# Mutating a minibinder against a metal-dependent transcriptional regulator

The target was a metal-dependent transcriptional regulator from Clostridiaceae, or possibly one domain of it. Its site was largely helical, with nonpolar and aromatic side chains set among polar and charged ones.

Target sequence: MHNIVDSSENYLEAIYRIKLNQQCVRSIDVANFLDLSKASVSRAMKKLKDSKLIDINNDAFIELTEEGKKIATSIYEKHMFLRQFFIKIGVDEAVADKDACKVEHVISEESFEKMKKYFNP

Starting 66-residue binder: SKEEYMDFFLRLFEELAEDGDPEKAKRLYRRFENGLKVIKESAEDESQFRFLAQFQLELLIKEVRQ

Folding the sequences together gives this model.
């Protein structure tokens, strides 16, 4: 099941979305954004750091690495494109957001690139 | 258009300043500037930059309306 295997992309996307709106990101910001416990987020941040997808500086601020940025930006673009696509074809906004969350992690790069080419915003 | 985009953003900040807190208007402007910088530094190409920048503005407008 997708939700068992890949919470890393959800965390990276969250960090990116928070970073769009404030200069500094800490684990508590991620926990509040995702409505998760601080303990769960702390474990996830250590995992992402060990995978070299984030760095945590001396002030405990989270920064995306270049690889982490690439992943986060890609997932965020997929989310927003799919969400807008679903809304345009008549899906309720809350359902569209939820469905975009599911699809963004599993759609191939090839399929997504073709969709962008043929379905302009 | 880009001109309509910039004019809308400037009017938004002017409305916020008149309705109350000039410091809130400054924070909102800085937040949008920061978002554009993040997108510019992460975007793969101009098309991705424009898409994400447009959406960031739309989210900001939605937040202000709430």
């Amino acid at each position: 099941m997708h939700n068992i295997v890949d919470s890393s992309e959800n965390y990276l996307e969250a960090i990116y979305r928070i970073k769009l709106n404030q200069q500094c990101v800490r684990s508590i910001d991620v926990a509040n954004f995702l409505d998760l416990s601080k303990a769960s987020v702390s474990r996830a941040m250590k995992k992402l750091k060990d995978s070299k997808l984030i760095d945590i500086n001396n002030d405990a601020f989270i920064e995306l690495t270049e690889e982490g940025k690439k992943i986060a930006t890609s997932i965020y673009e997929k989310h927003m494109f799919l969400r807008q696509f679903f809304i345009k074809i008549g899906v309720d906004e809350a359902v569209a957001d939820k469905d975009a969350c599911k699809v963004e992690h599993v759609i191939s790069e090839e399929s997504f690139e073709k969709m962008k080419k043929y379905f302009n915003p | 258009s880009k001109e309509e985009y910039m004019d809308f953003f400037l009017r938004l900040f002017e409305e916020l300043a008149e309705d109350g807190d000039p410091e809130k208007a400054k924070r909102l402007y800085r937040r949008f500037e920061n978002g554009l910088k993040v997108i510019k530094e992460s975007a793969e190409d101009e098309s991705q930059f424009r898409f994400l920048a447009q959406f960031q503005l739309e989210l900001l407008i939605k937040e202000v309306r709430q």

All structures and outcomes here were computed, so they are plausible predictions untested by experiment.

The binder's second helix lay against target Tyr16, Lys19, Leu20 and Asn21, while its third covered Tyr76, Glu77 and Met80. Each trial mutated the best binder so far, called the reference.

## Trial 1: aspartate in place of Ser42, glutamine in place of Glu58

Ser42, in helix 2, hydrogen-bonded to target Tyr16 and touched Thr73; Glu58, in helix 3, grazed target Gln84. The pair scored far below the reference and was dropped. No reliable pose emerged. Burying an aspartate may have been costly, but neither mutation was tested alone.

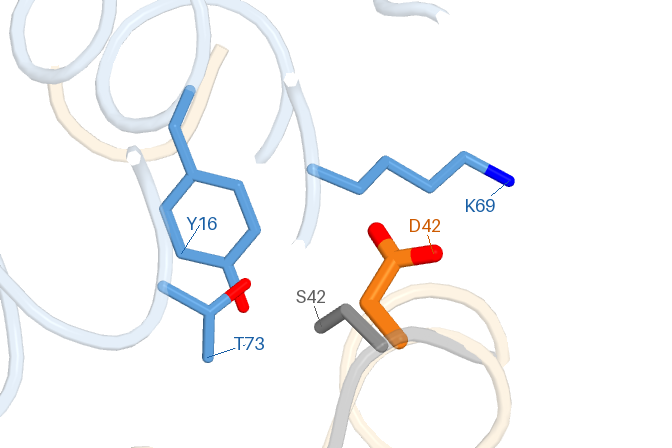
Aspartate (orange) in place of Ser42 (gray), overlaid on the reference pose, with target Tyr16, Lys69 and Thr73 (blue). These views use one predicted model apiece and draw its polar contacts as dashes; the description keeps to bonds found in a majority of the models.

## Trial 2: leucine in place of Phe51

Phe51, in helix 3, rested against target Glu77, Met80 and Phe81. Computed binding went up sharply, and this variant became the reference. Leucine kept only the Glu77 contact, but binder Phe55 now reached target Phe81, and binder Leu59 reached Met80. The smaller side chain probably let its neighbours settle closer.

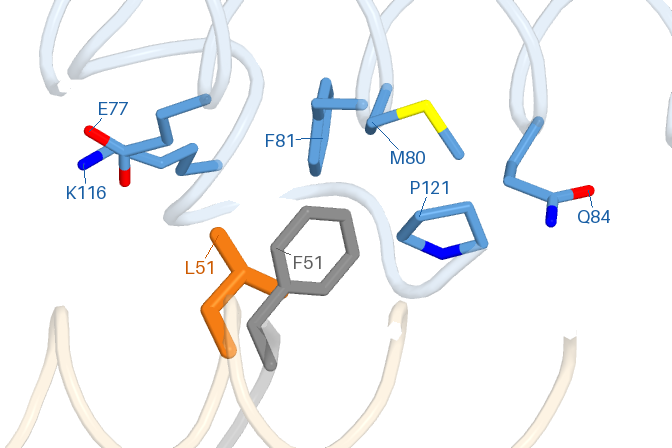
Leucine in place of Phe51, with target Glu77, Met80 and Phe81.

## Trial 3: aspartate in place of Arg31, leucine in place of Glu41

In helix 2, Arg31 leaned on target Asn21, and Glu41 brushed target Lys69. Together the mutations were predicted to impair binding severely and were discarded. The binder could not be placed reliably. Aspartate may have lacked arginine's reach, although the leucine could also have been responsible.

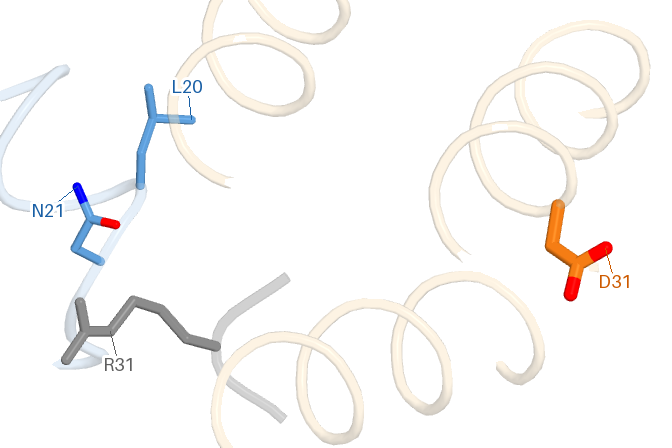
Aspartate in place of Arg31, overlaid on the reference pose, with target Leu20 and Asn21.

## Trial 4: tyrosine in place of Ser47, phenylalanine in place of Leu52

In helix 3, Ser47 had no lasting partner, while Leu52 touched target Tyr76 and Glu77. The pair was expected to help, and both mutations joined Leu51 in the reference.

Tyr47 lay against target Glu77 and Lys116, and Phe52 spanned target Tyr16, Thr73, Tyr76 and Glu77. The pose shifted: binder Leu51 reached Met80, Phe55 exchanged target Phe81 for Arg83, and Gln56 hydrogen-bonded to the target's Leu20 backbone. Binder Val38 and Ser42 lost their contacts with Tyr16 and Thr73, respectively. The rings plausibly covered more surface, though neither could be credited separately.

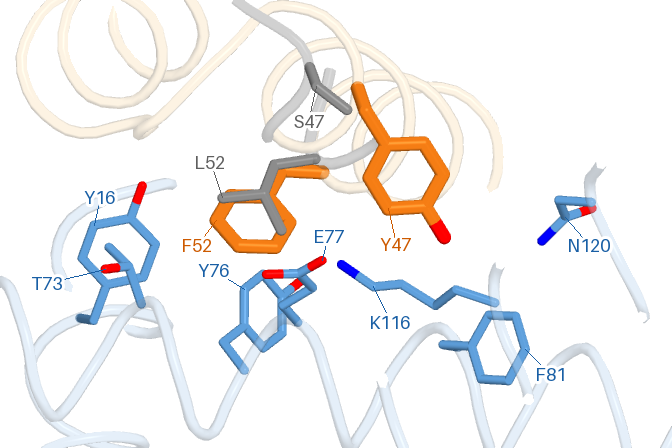
Tyrosine in place of Ser47 and phenylalanine in place of Leu52, with target Tyr16, Tyr76, Glu77 and Lys116.

## Trial 5: histidine in place of Asn34, glycine in place of Phe55

Asn34, in helix 2, had no stable contact in this reference; Phe55, in helix 3, covered target Met80 and Arg83. The variant was far inferior by the score and was rejected. It had no dependable pose. Glycine removed the ring and tends to destabilize helices, a likely cause, although histidine may have contributed.

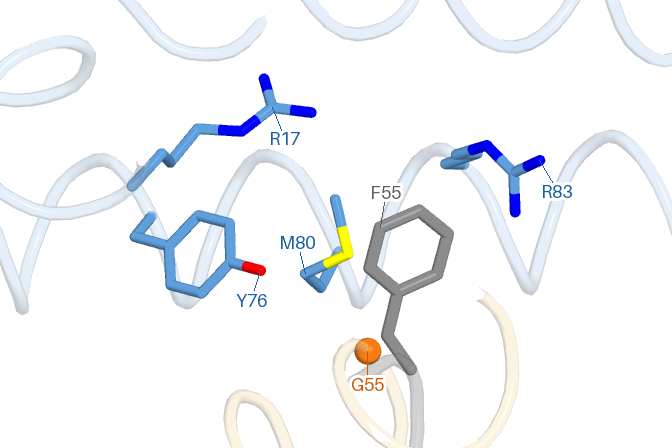
Glycine in place of Phe55, overlaid on the reference pose, with target Met80 and Arg83.

## Trial 6: leucine in place of Ile39

Ile39, in helix 2, sat against target Leu20. Computed binding went down, so isoleucine stayed. Leucine touched both Leu20 and Tyr16, but binder Gln56 lost its hydrogen bond to the Leu20 backbone. Different branching may have disturbed the fit despite the added contact.

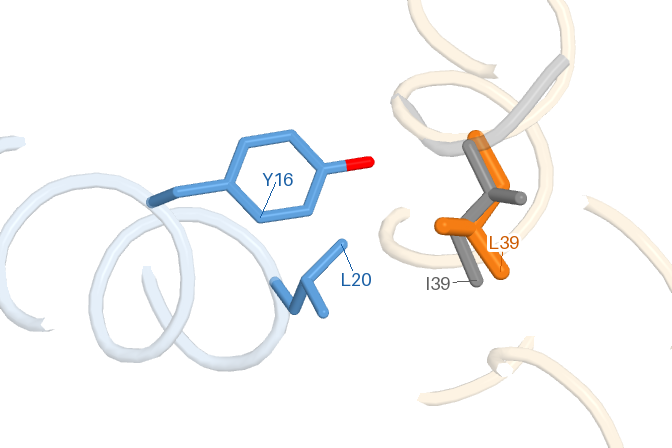
Leucine in place of Ile39, with target Tyr16 and Leu20.

## Trial 7: methionine in place of Leu59

Leu59, in helix 3, by now only skimmed target Asn21. The mutation was expected to hurt and was not kept. Methionine found no lasting partner, binder Gln56 lost its bond to Leu20, and binder Lys62 approached the likewise positive target Arg83. These indirect changes may have caused the decline.

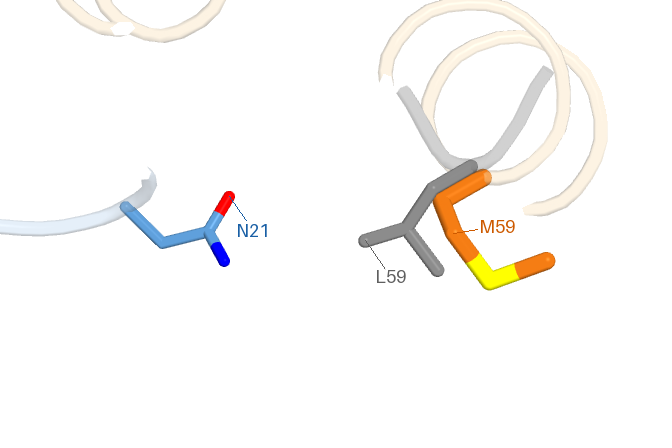
Methionine in place of Leu59, with target Asn21.

## Trial 8: lysine in place of Glu23, threonine in place of Ser42

Glu23, in helix 2, made no persistent target contact; Ser42 hydrogen-bonded to target Tyr16 and touched Lys69. Computed binding was essentially unchanged, and the reference stood. Lys23 also stayed clear of the target, while threonine kept serine's contacts, presumably because it too carries a hydroxyl.

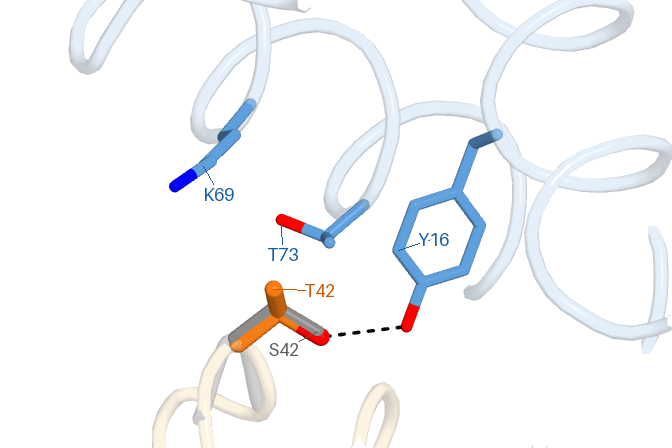
Threonine in place of Ser42, with target Tyr16, Lys69 and Thr73.

## Trial 9: histidine in place of Asn34

Asn34 still lacked a regular partner. The variant scored below the reference and was set aside. Histidine hydrogen-bonded to target Gln23 and the backbones of Lys19 and Gln22, and binder Arg31 bonded to target Asn21. However, binder Lys62 neared target Arg83. That repulsion, or the cost of stripping water from polar groups, may have outweighed the new bonds.

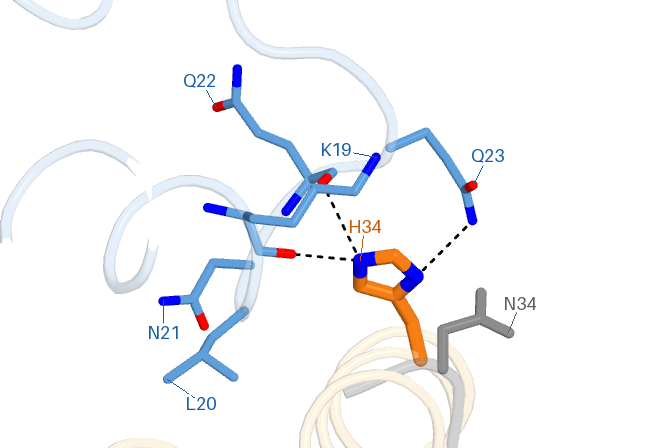
Histidine in place of Asn34, with target Lys19, Asn21, Gln22 and Gln23.

## Trial 10: methionine in place of Lys2, threonine in place of Ser42

Lys2, in helix 1, did not engage the target; Ser42 met target Tyr16 and Lys69. Predicted to impair binding, the pair was dropped. Met2 remained unengaged and Thr42 preserved serine's contacts, while binder Arg31 bonded to Asn21 and binder Lys62 approached Arg83. Contacts at the mutated positions did not explain the loss.

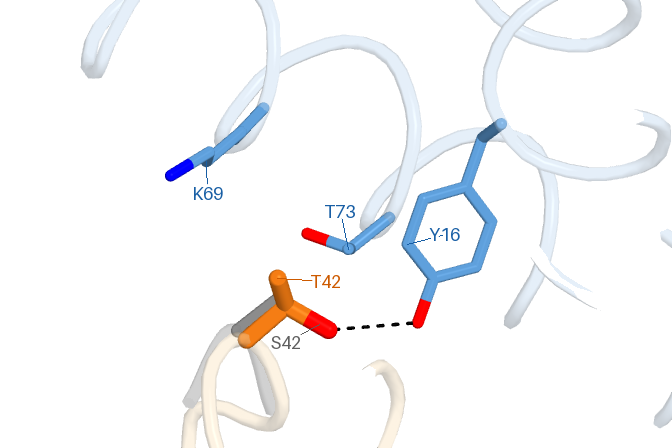
Threonine in place of Ser42, with target Tyr16, Lys69 and Thr73.

## Trial 11: histidine in place of Asn34, threonine in place of Ser42

Of these helix 2 residues, only Ser42 consistently touched the target, at Tyr16 and Lys69. The combination was inferior by the score and was not adopted. His34 formed the same hydrogen bonds as before, binder Lys62 again neared Arg83, and Thr42 kept Tyr16 but lost Lys69. Given trial 9, histidine could have accounted for the result.

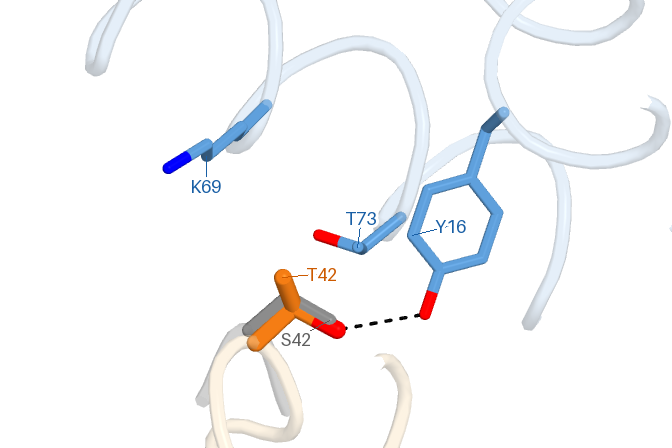
Threonine in place of Ser42, with target Tyr16, Lys69 and Thr73.

## Trial 12: leucine in place of Gln48

Gln48, in helix 3, lay against target Glu77 and hydrogen-bonded to it. Computed binding went down steeply, so glutamine stayed. No trustworthy pose was found. Leucine's side chain cannot donate a hydrogen bond, which probably left the carboxylate unsatisfied.

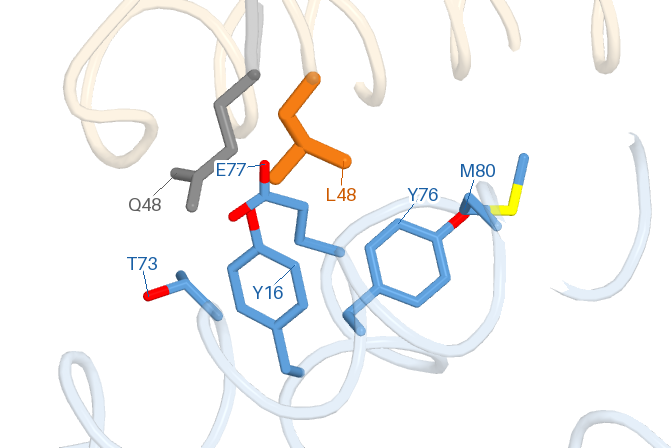
Leucine in place of Gln48, with target Thr73, Tyr76 and Glu77.

## Trial 13: aspartate in place of Gln48

This mutation exchanged the amide facing target Glu77 for a shorter, acidic side chain. It was expected to hurt badly and was rejected. The pose was again uncertain. Aspartate also lacked a donor and may have repelled Glu77, suggesting that polarity alone was insufficient.

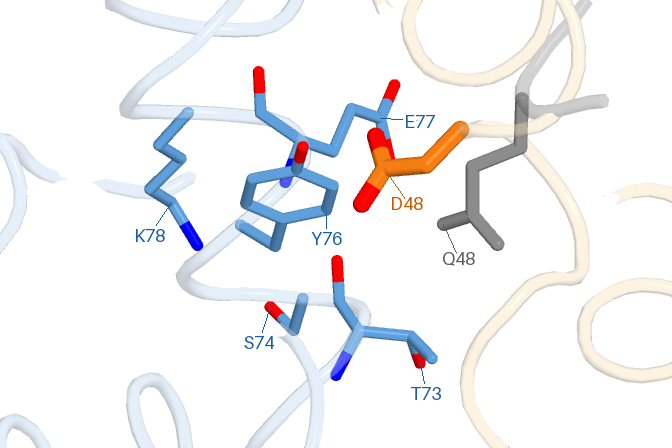
Aspartate in place of Gln48, overlaid on the reference pose, with target Thr73, Glu77 and Lys78.

## Trial 14: tyrosine in place of Arg31

Arg31 rested on target Asn21. The variant scored far below the reference, which was retained. Tyrosine merely grazed target Leu20 and Asn21, and binder Gln56 lost its bond to Leu20. A rigid ring perhaps fitted this edge less readily than flexible arginine.

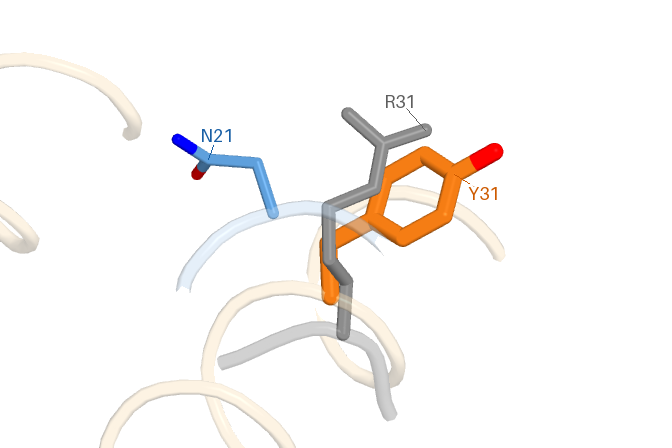
Tyrosine in place of Arg31, with target Asn21.

## Trial 15: methionine in place of Gly35

Gly35, in helix 2, lightly touched target Leu20. Methionine was predicted to impair binding greatly and was discarded. It only brushed Leu20 and Asn21. Binder Arg31 lost target Asn21, Val38 lost target Lys19, and Gln56 bonded to target Tyr76 instead of Leu20. The added bulk probably wedged the helix away.

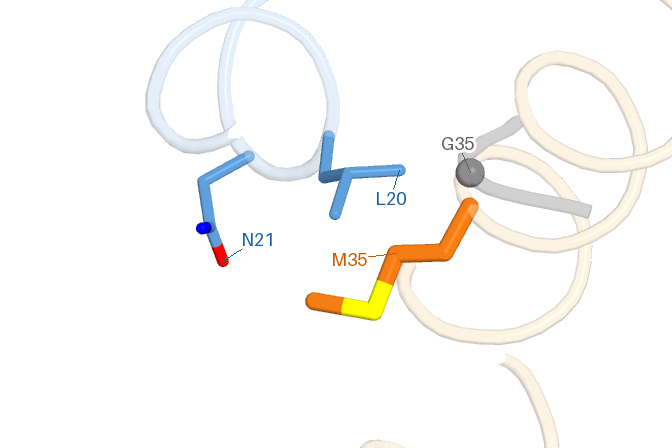
Methionine in place of Gly35, with target Leu20 and Asn21.

## Trial 16: aspartate in place of Gly35

Here a short, charged side chain replaced the glycine beside target Leu20. The variant was far inferior by the score, and glycine stayed. Aspartate pressed against Leu20, but binder Arg31, Val38 and Gln56 lost the same contacts as with methionine. Shared losses from such different side chains suggested a lack of room.

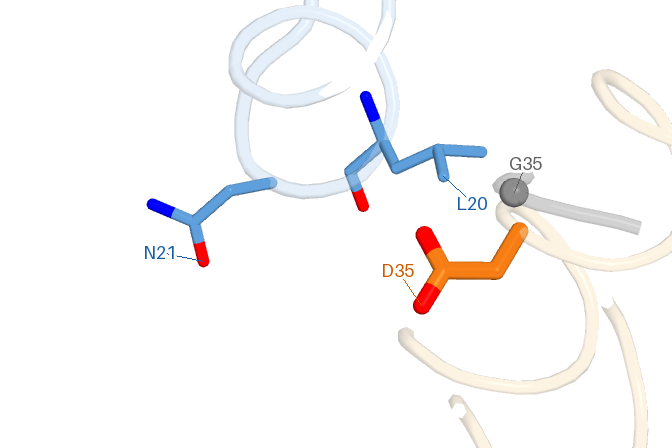
Aspartate in place of Gly35, with target Leu20 and Asn21.

## The final design

The best design came from trial 4 and carried tyrosine in place of Ser47, leucine in place of Phe51 and phenylalanine in place of Leu52. It scored far above the start, with a confidently predicted interface.

Final sequence: SKEEYMDFFLRLFEELAEDGDPEKAKRLYRRFENGLKVIKESAEDEYQFRLFAQFQLELLIKEVRQ

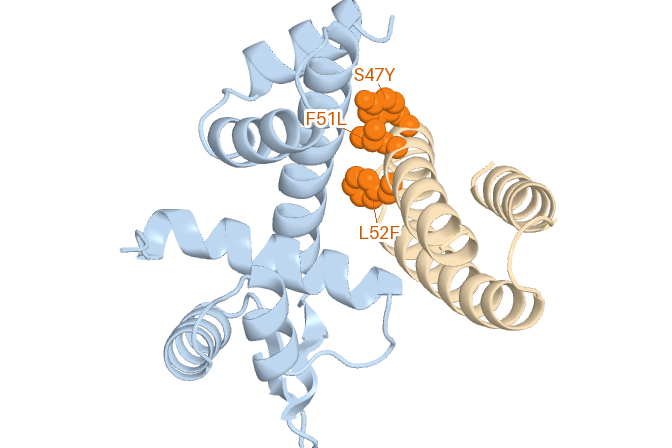
The final complex, with the target pale blue, the binder pale orange and the mutated side chains as orange spheres.

## What this target wanted from a binder

On binder helix 3, the predictions favored leucine over phenylalanine at 51 and aromatic rings at 47 and 52, tested only together, all gathered around target Glu77. They also favored a hydrogen-bond donor, Gln48, facing that carboxylate. Phe55 covered target Met80 and Arg83, Gln56 bonded to target Leu20 and Asn21, and Lys62 formed a salt bridge with target Glu93, though none was varied alone.

On helix 2, the predictions favored long, flexible Arg31, tiny Gly35 and branched Ile39 around target Leu20 and Asn21. Val38 added nonpolar packing, and Ser42 offered a hydroxyl to target Tyr16.

They disfavored bulk at 35, leucine or aspartate at 48, tyrosine at 31, histidine at 34, leucine at 39 and methionine at 59. Losing the bond from Gln56 to the target backbone, or bringing Lys62 near target Arg83, repeatedly accompanied weaker predicted binding, even when the mutated residue gained contacts.